User: What is the starting design, and how does it sit on its target?

The target is a globin domain-containing protein from Trichuris: MVSIGVLKDHLSKCTLSMENGGQLFKHIFTANPELRRFYDVEDIDPDDTAKSRNIQQAGGSLLNSITYLVNQYDNERSFKQEIKEQICDFRERGIKLEDARKIKTGIIQFIKSKIGAQWSVKEEKEWELFFKRYYDAMKQHGLE

The starting binder is a 63-residue minibinder: SNIEKLEELEKYAEELFKEFIEALKEYSKDTGSSEKIRKLRKAALYFYMQLTDFFEQAKKVLQ

The predicted pose of the binder on its target:
């Protein structure tokens, strides 16, 4: 069972900003550099991608979507609809489910970086449970 | 304090952004013009993100 209040508290420290959008993808690309090909930054060091406007926008869109999914976790219709929006975004870039699964590690590391010393294995496990549902829903709703 | 007033404005801006996005979602359900509305939602998101960066910079100046 996911502790939604914990996830909401974590996300309250992840302000929806251009800088945080860039930092989110800095963590994603540091964890899985091969993902850069989907964002046309394949030849750019992950640290340097964070200031790209396109990367900042993509990261903000992703952070916004995760925040919405957490806020609507118990609302099946709203959760499903946002998953479908994310699937559309991934498909536009050619991202398949196996590629999307690689995004989780960087997202968790980004959130951990915002929480700092209060982060523990318990918090990480809560995010793992959230992302299990997230990817299960993407598979269910047609991301290949 | 000036910082507290700025934080109140920041919270109001967040609430307004969320309300605007929900209104656009309702509008697209009523009219079926989903692609133009989807683009407008993304533009609104990107504008709000820039506004958030501005609030952070303003707080540094006012501290």
């Amino acid at each position: 069972m996911v502790s939604i209040g914990v996830l909401k508290d974590h996300l309250s420290k992840c302000t929806l900003s251009m800088e945080n959008g860039g930092q989110l993808f800095k963590h994603i690309f540091t964890a899985n550099p091969e993902l850069r090909r989907f964002y046309d930054v394949e030849d750019i060091d992950p640290d340097d991608t964070a200031k790209s406007r396109n990367i900042q926008q993509a990261g903000g869109s992703l952070l916004n979507s995760i925040t919405y999914l957490v806020n609507q976790y118990d609302n099946e219709r709203s959760f499903k609809q946002e998953i479908k929006e994310q699937i559309c975004d991934f498909r536009e870039r050619g991202i398949k489910l196996e590629d999307a699964r690689k995004i989780k590690t960087g997202i968790i590391q980004f959130i951990k970086s915002k929480i700092g010393a209060q982060w523990s294995v318990k918090e990480e496990k809560e995010w793992e449970l959230f992302f299990k549902r997230y990817y299960d829903a993407m598979k269910q709703h047609g991301l290949e | 304090s000036n910082i507290e007033k700025l934080e109140e404005l920041e919270k109001y801006a967040e609430e307004l952004f969320k309300e605007f996005i929900e209104a656009l979602k309702e509008y697209s359900k009523d009219t079926g013009s989903s692609e133009k509305i989807r683009k407008l939602r993304k533009a609104a998101l990107y504008f709000y993100m820039q506004l958030t960066d501005f609030f952070e910079q303003a707080k540094k100046v006012l501290q």

Reply: Every structure and outcome here is a computed prediction, with nothing measured in an assay. The binder engages through its second helix. Its Arg38, Arg41 and Lys42 form salt bridges with an acidic patch made of the target's Glu85, Asp89 and Glu92. Further along, its Leu45, Tyr48, Met49 and Thr52 rest against the target's loop around Leu16, while its Asp53 hydrogen-bonds to the backbone of target Met18 and Glu19.

User: What happens if the binder's methionine 49 goes to serine and aspartate 53 to glutamate?

Reply: The design ranks far worse and is dropped. Met49 originally lies across the target's Leu16, Ser17, Met18 and Gly60, a surface that small, polar serine probably cannot cover. The variant has no reliable pose, so its contacts are unknown.

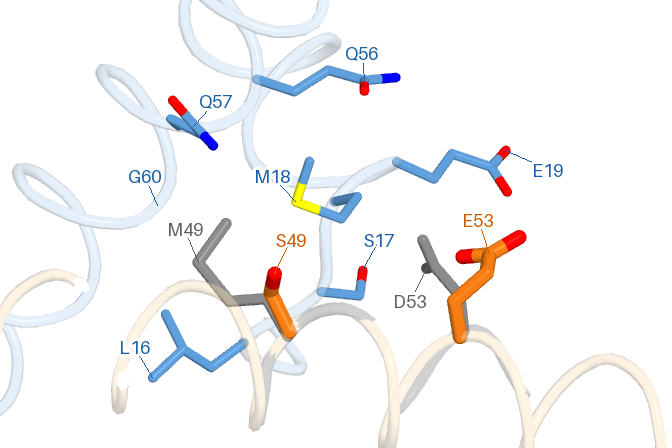
Methionine 49 to serine and aspartate 53 to glutamate, overlaid on the earlier pose near target Leu16 to Glu19, with old side chains gray, new ones orange and target residues blue. In every panel, a dashed line is a polar contact in that particular model; the text follows the consensus of the predictions, so the two can differ.

User: And serine 34 to tyrosine with glutamine 50 to glutamate?

Reply: This ranks better and becomes the current lead. Tyr34 hydrogen-bonds to target Glu85, where serine had no steady contact. Glu50 keeps glutamine's packing against target Met18, and its charge adds a salt bridge to target Arg53. Either mutation could contribute.

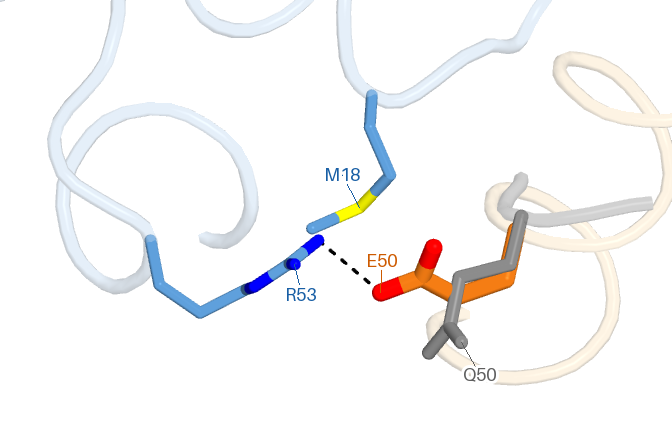
Glutamine 50 to glutamate, beside target Met18 and Arg53.

User: What about isoleucine 3 to leucine, serine 28 to alanine, lysine 39 to arginine and glutamate 50 to glutamine?

Reply: The ranking is essentially unchanged, so the current lead stays. Positions 3, 28 and 39 have no steady contact either way. Gln50 still meets target Met18 but loses the Arg53 bridge, and the binder's Tyr34 loses its hydrogen bond, suggesting neither link is essential.

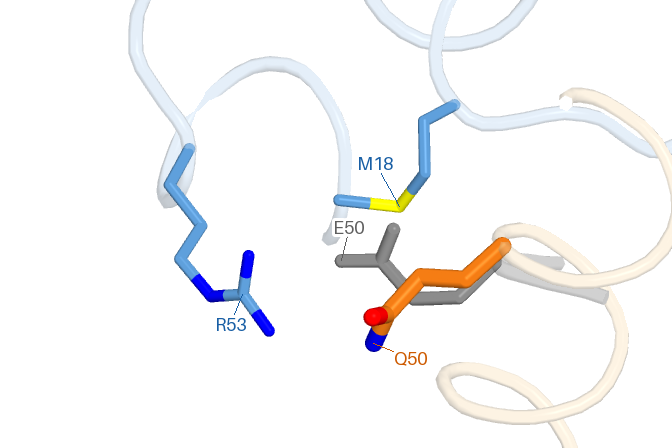
Glutamate 50 to glutamine, beside target Met18 and Arg53.

User: Suppose we change isoleucine 21 to methionine, lysine 25 to arginine, threonine 52 to valine and phenylalanine 54 to glutamate?

Reply: Together they are predicted to improve binding, and all are carried forward. On the first helix, Arg25 turns lysine's glancing contacts into packing against target Tyr68 and a salt bridge with Glu82. Met21 grazes target Asn64, and the binder's Phe17 now meets Leu16. Val52, lacking a hydroxyl, gives up the hydrogen bond to target Leu16's backbone but still touches Ser17. Position 54 stays clear of the target. The first helix's added grip may explain the gain, though no mutation is isolated.

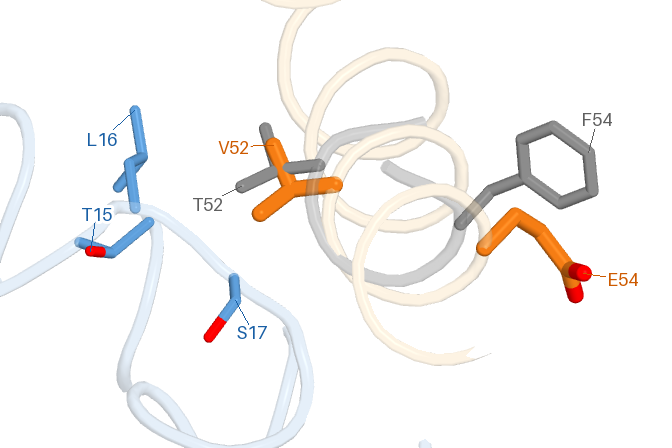
Threonine 52 to valine and phenylalanine 54 to glutamate, with target Thr15, Leu16 and Ser17.

User: How do lysine 42 to arginine and leucine 45 to isoleucine fare?

Reply: They rank about level and are not kept. Arg42 bridges to target Glu92 as well as Asp89 but gives up a hydrogen bond to Ser61. Ile45 retains target Ser61 and Asn64 while losing Leu16. Gains and losses may cancel.

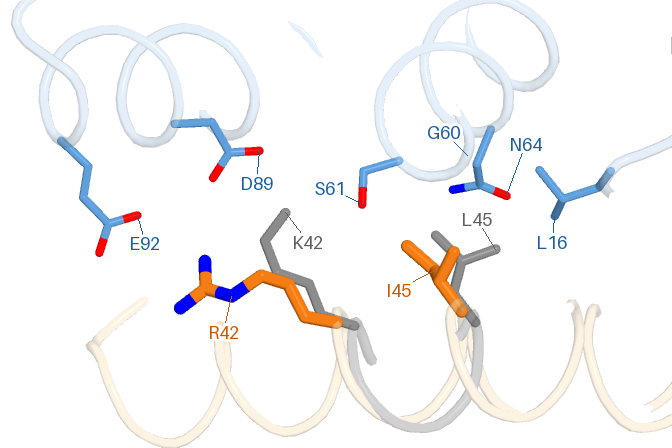
Leucine 45 to isoleucine and lysine 42 to arginine, with target Leu16, Ser61, Asn64, Asp89 and Glu92.

User: And arginine 38 to phenylalanine with methionine 49 to leucine?

Reply: That ranks lower, leaving the current lead in place. Phe38 rests against the target's acidic patch but cannot replace arginine's salt bridges to Asp89 and Glu92. Leu49 keeps methionine's partners, although the binder's Asp53 loses its bond to Met18. The missing charge is a plausible cause.

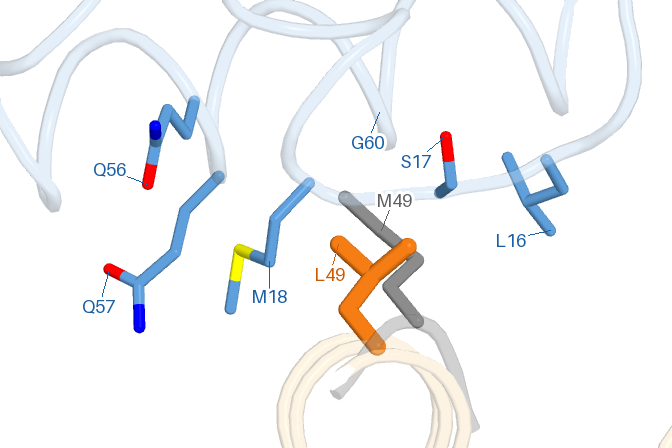
Methionine 49 to leucine, near target Leu16, Ser17, Met18 and Gly60.

User: What of arginine 38 to tyrosine with aspartate 53 to serine?

Reply: The pair is predicted to impair binding greatly and is discarded. Tyr38 leans on target Glu85, with the salt bridges gone. Ser53 only brushes target Met18 and loses aspartate's backbone hydrogen bonds. Both ends of the interface appear to loosen.

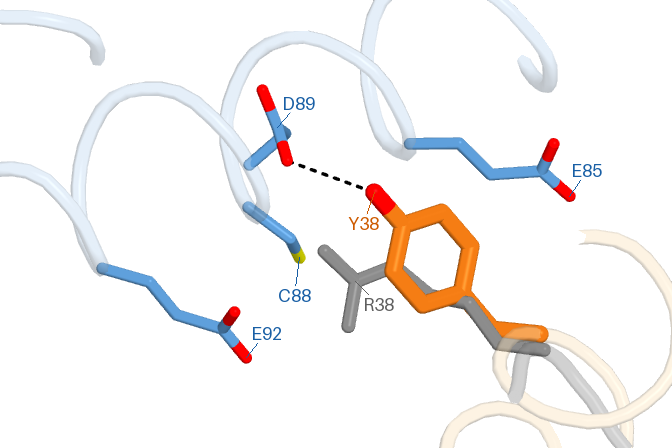
Arginine 38 to tyrosine, facing target Glu85, Asp89 and Glu92.

User: Does tyrosine 34 to threonine with glutamate 50 to glycine matter?

Reply: The ranking hardly moves, and the current lead holds. Tyr34, by now resting on target Gln81, gives way to a threonine with no steady contact. Gly50 loses the bridge to target Arg53 and scarcely reaches Met18. Both side chains seem dispensable here.

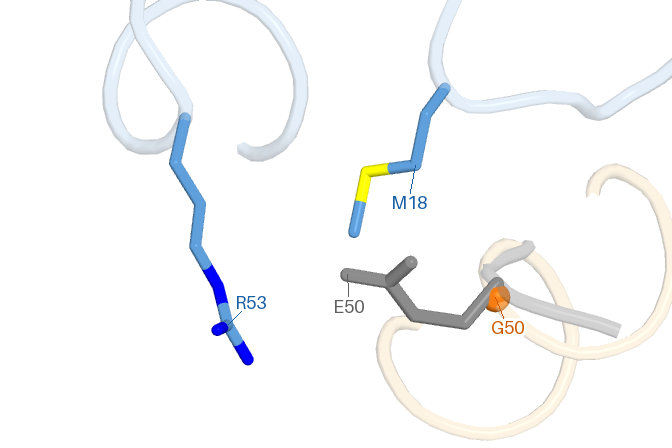
Glutamate 50 to glycine, beside target Met18 and Arg53.

User: And tyrosine 34 to alanine with aspartate 53 to serine?

Reply: It ranks about the same, so neither is adopted. Ala34 loses target Gln81, but this time Ser53 hydrogen-bonds to target Met18's backbone and to Glu19. Serine can evidently serve here, which points to losing Arg38 as the larger problem in the earlier pairing.

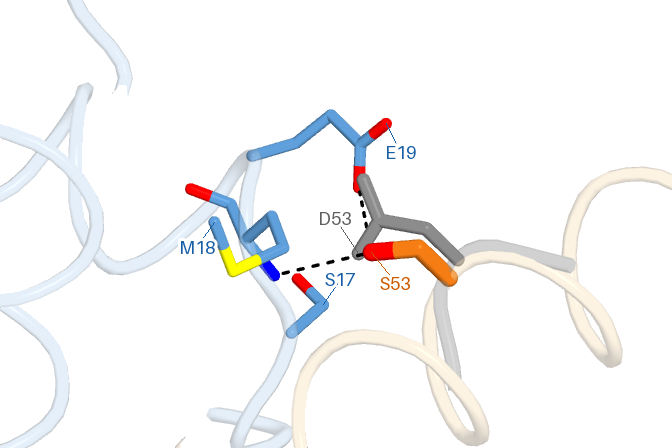
Aspartate 53 to serine, near target Ser17, Met18 and Glu19.

User: What comes of tyrosine 46 to tryptophan and glutamate 50 to asparagine?

Reply: The variant ranks worse and is set aside. Trp46 sits on target Gln57 as tyrosine did, Asn50 loses the Arg53 bridge and most contact with Met18, and the binder's Tyr48 slips off Leu16. Since even glycine is tolerated at 50, the bulkier tryptophan is the likelier cause.

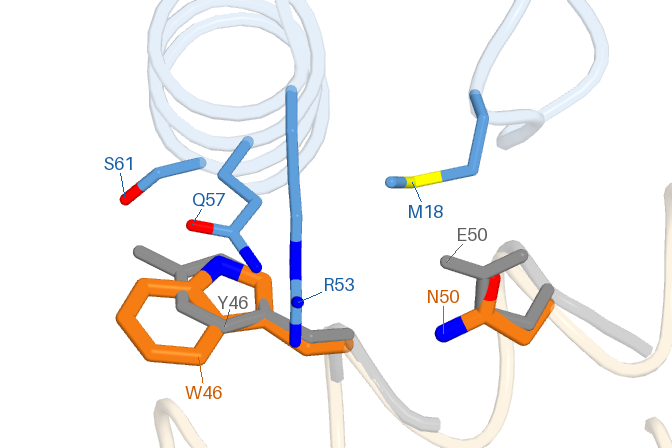
Tyrosine 46 to tryptophan and glutamate 50 to asparagine, with target Met18, Arg53 and Gln57.

User: How about lysine 29 to glutamate and alanine 43 to glutamate?

Reply: This design ranks higher and takes over as the current lead. Glu29 just grazes target Arg77, where lysine had no steady contact, and position 43 touches nothing on the target. A negative charge may suit that arginine, but the contacts explain little.

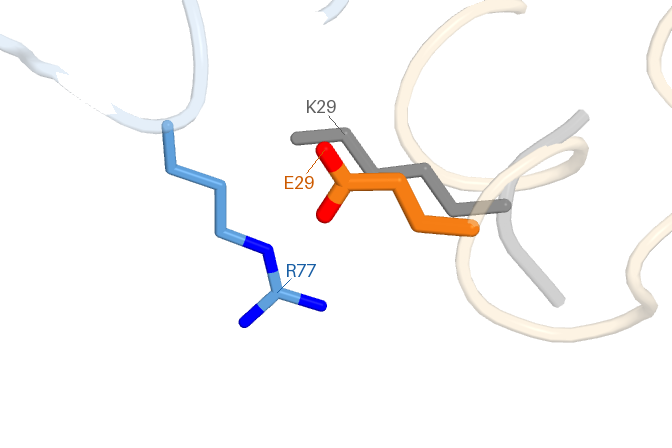
Lysine 29 to glutamate, near target Arg77.

User: And lysine 42 to glutamate with tyrosine 48 to aspartate?

Reply: It ranks much lower, has no dependable pose and is rejected. Lys42 was paired with target Asp89, which would be expected to repel glutamate. Tyr48 covered target Leu16, a greasy partner ill suited to aspartate. Either change could be responsible.

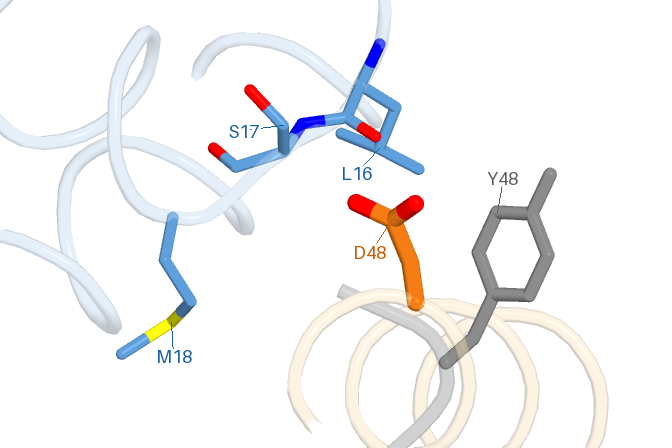
Tyrosine 48 to aspartate, near target Leu16, Ser17 and Met18.

User: What if arginine 25 goes to serine and arginine 38 to lysine?

Reply: Predicted binding is sharply impaired, so both arginines stay. Ser25 loses target Tyr68 and Glu82. Lys38 keeps the bridge to target Asp89 but not Glu92, and the binder's Arg41 lets go of Glu85. Arginine's long reach and broad charged tip may matter at either site.

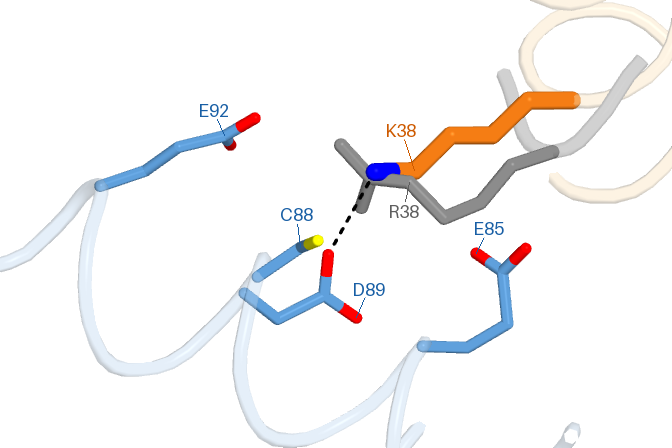
Arginine 38 to lysine, facing target Glu85, Asp89 and Glu92.

User: Consider arginine 25 to tryptophan, glutamate 29 to glutamine, tyrosine 48 to lysine and methionine 49 to phenylalanine.

Reply: That set ranks far lower and is not carried forward. Trp25 keeps target Tyr68 and adds Ser78 and Gln81 but forfeits the Glu82 bridge, while Gln29 still grazes Arg77. Phe49 trades target Gly60 for Gln57. Lys48 scarcely meets target Leu16, and the binder's Phe17 and Leu45 lose it too. Uncovering that leucine may be costly.

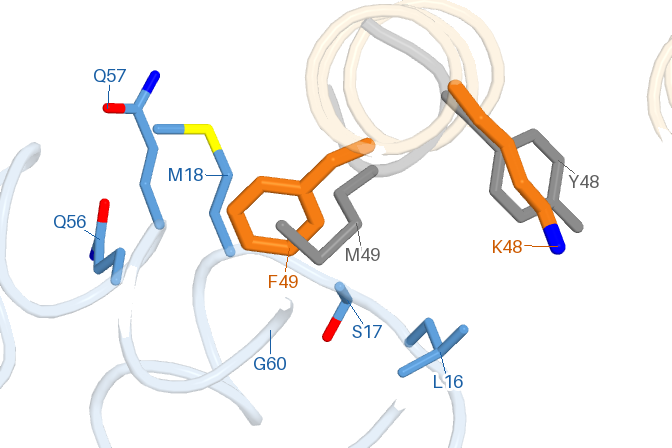
Methionine 49 to phenylalanine and tyrosine 48 to lysine, with target Leu16, Met18, Gln57 and Gly60.

User: And glutamate 50 to aspartate with aspartate 53 to glutamate?

Reply: There is no real change in rank, and the current lead remains. Asp50 keeps the bridge to target Arg53 but leaves Met18. Glu53 preserves the backbone hydrogen bonds, despite nearing the like charge of target Glu19. That tolerance implicates losing Met49 in the first round.

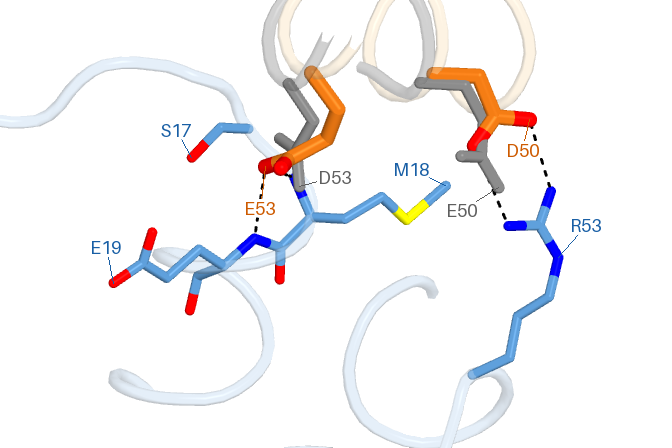
Aspartate 53 to glutamate and glutamate 50 to aspartate, with target Met18, Glu19 and Arg53.

User: What about tyrosine 46 to threonine and methionine 49 to alanine?

Reply: The result ranks far worse and is dropped. Thr46 still touches target Gln57, but Ala49 reaches only Ser17 and Met18, abandoning Leu16 and Gly60. A small side chain probably leaves this spot underfilled, though threonine may share the blame.

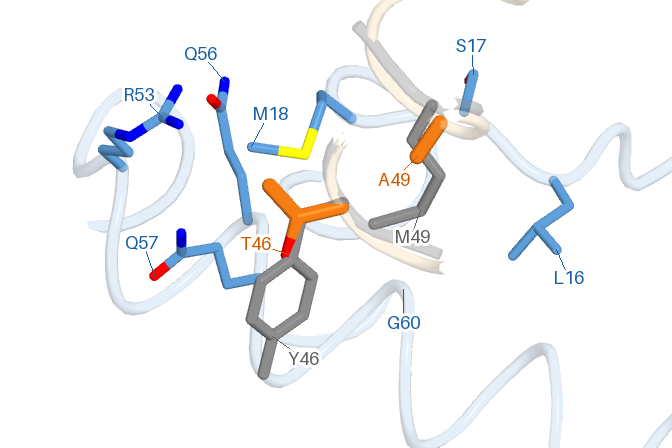
Methionine 49 to alanine and tyrosine 46 to threonine, with target Leu16, Met18, Gln57 and Gly60.

User: Which design is best overall?

Reply: The one from the round that introduces Glu29 and Glu43. It also carries Met21, Arg25, Tyr34, Glu50, Val52 and Glu54, ranks far better than the start and has a confidently predicted interface.

Its sequence is: SNIEKLEELEKYAEELFKEFMEALREYSEDTGSYEKIRKLRKEALYFYMELVDEFEQAKKVLQ

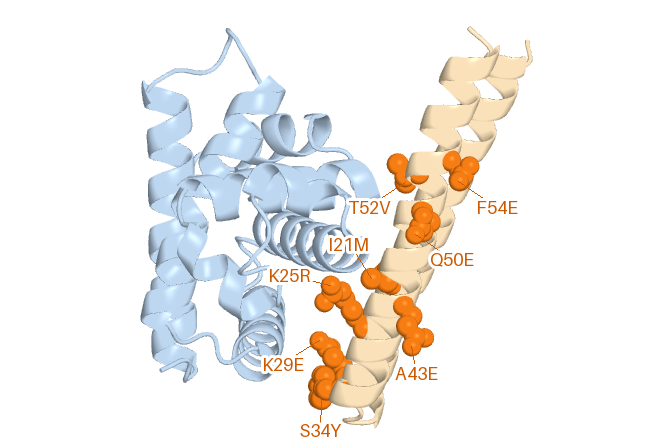
The whole final complex, with the target pale blue, the binder pale orange and side chains that differ from the start as orange spheres.

User: So what does this target want from a binder?

Reply: The predictions favor nonpolar cover for the target's Leu16 and its neighbors, supplied by the binder's Met49, Tyr48, Leu45 and Phe17, with Tyr46 alongside on target Gln57. They also favor positive charge facing the target's acids: Arg25 at Glu82, and Arg38, Arg41 and Lys42 at Glu85, Asp89 and Glu92. Binder position 53 suits a hydrogen-bonding side chain near target Met18 and Glu19, while 34 and 50 are forgiving.

Although the evidence comes from combined mutations, the predictions argue against shrinking Met49, putting a charge at 48, replacing Tyr46, Arg25 or Arg38, or placing an acid at 42.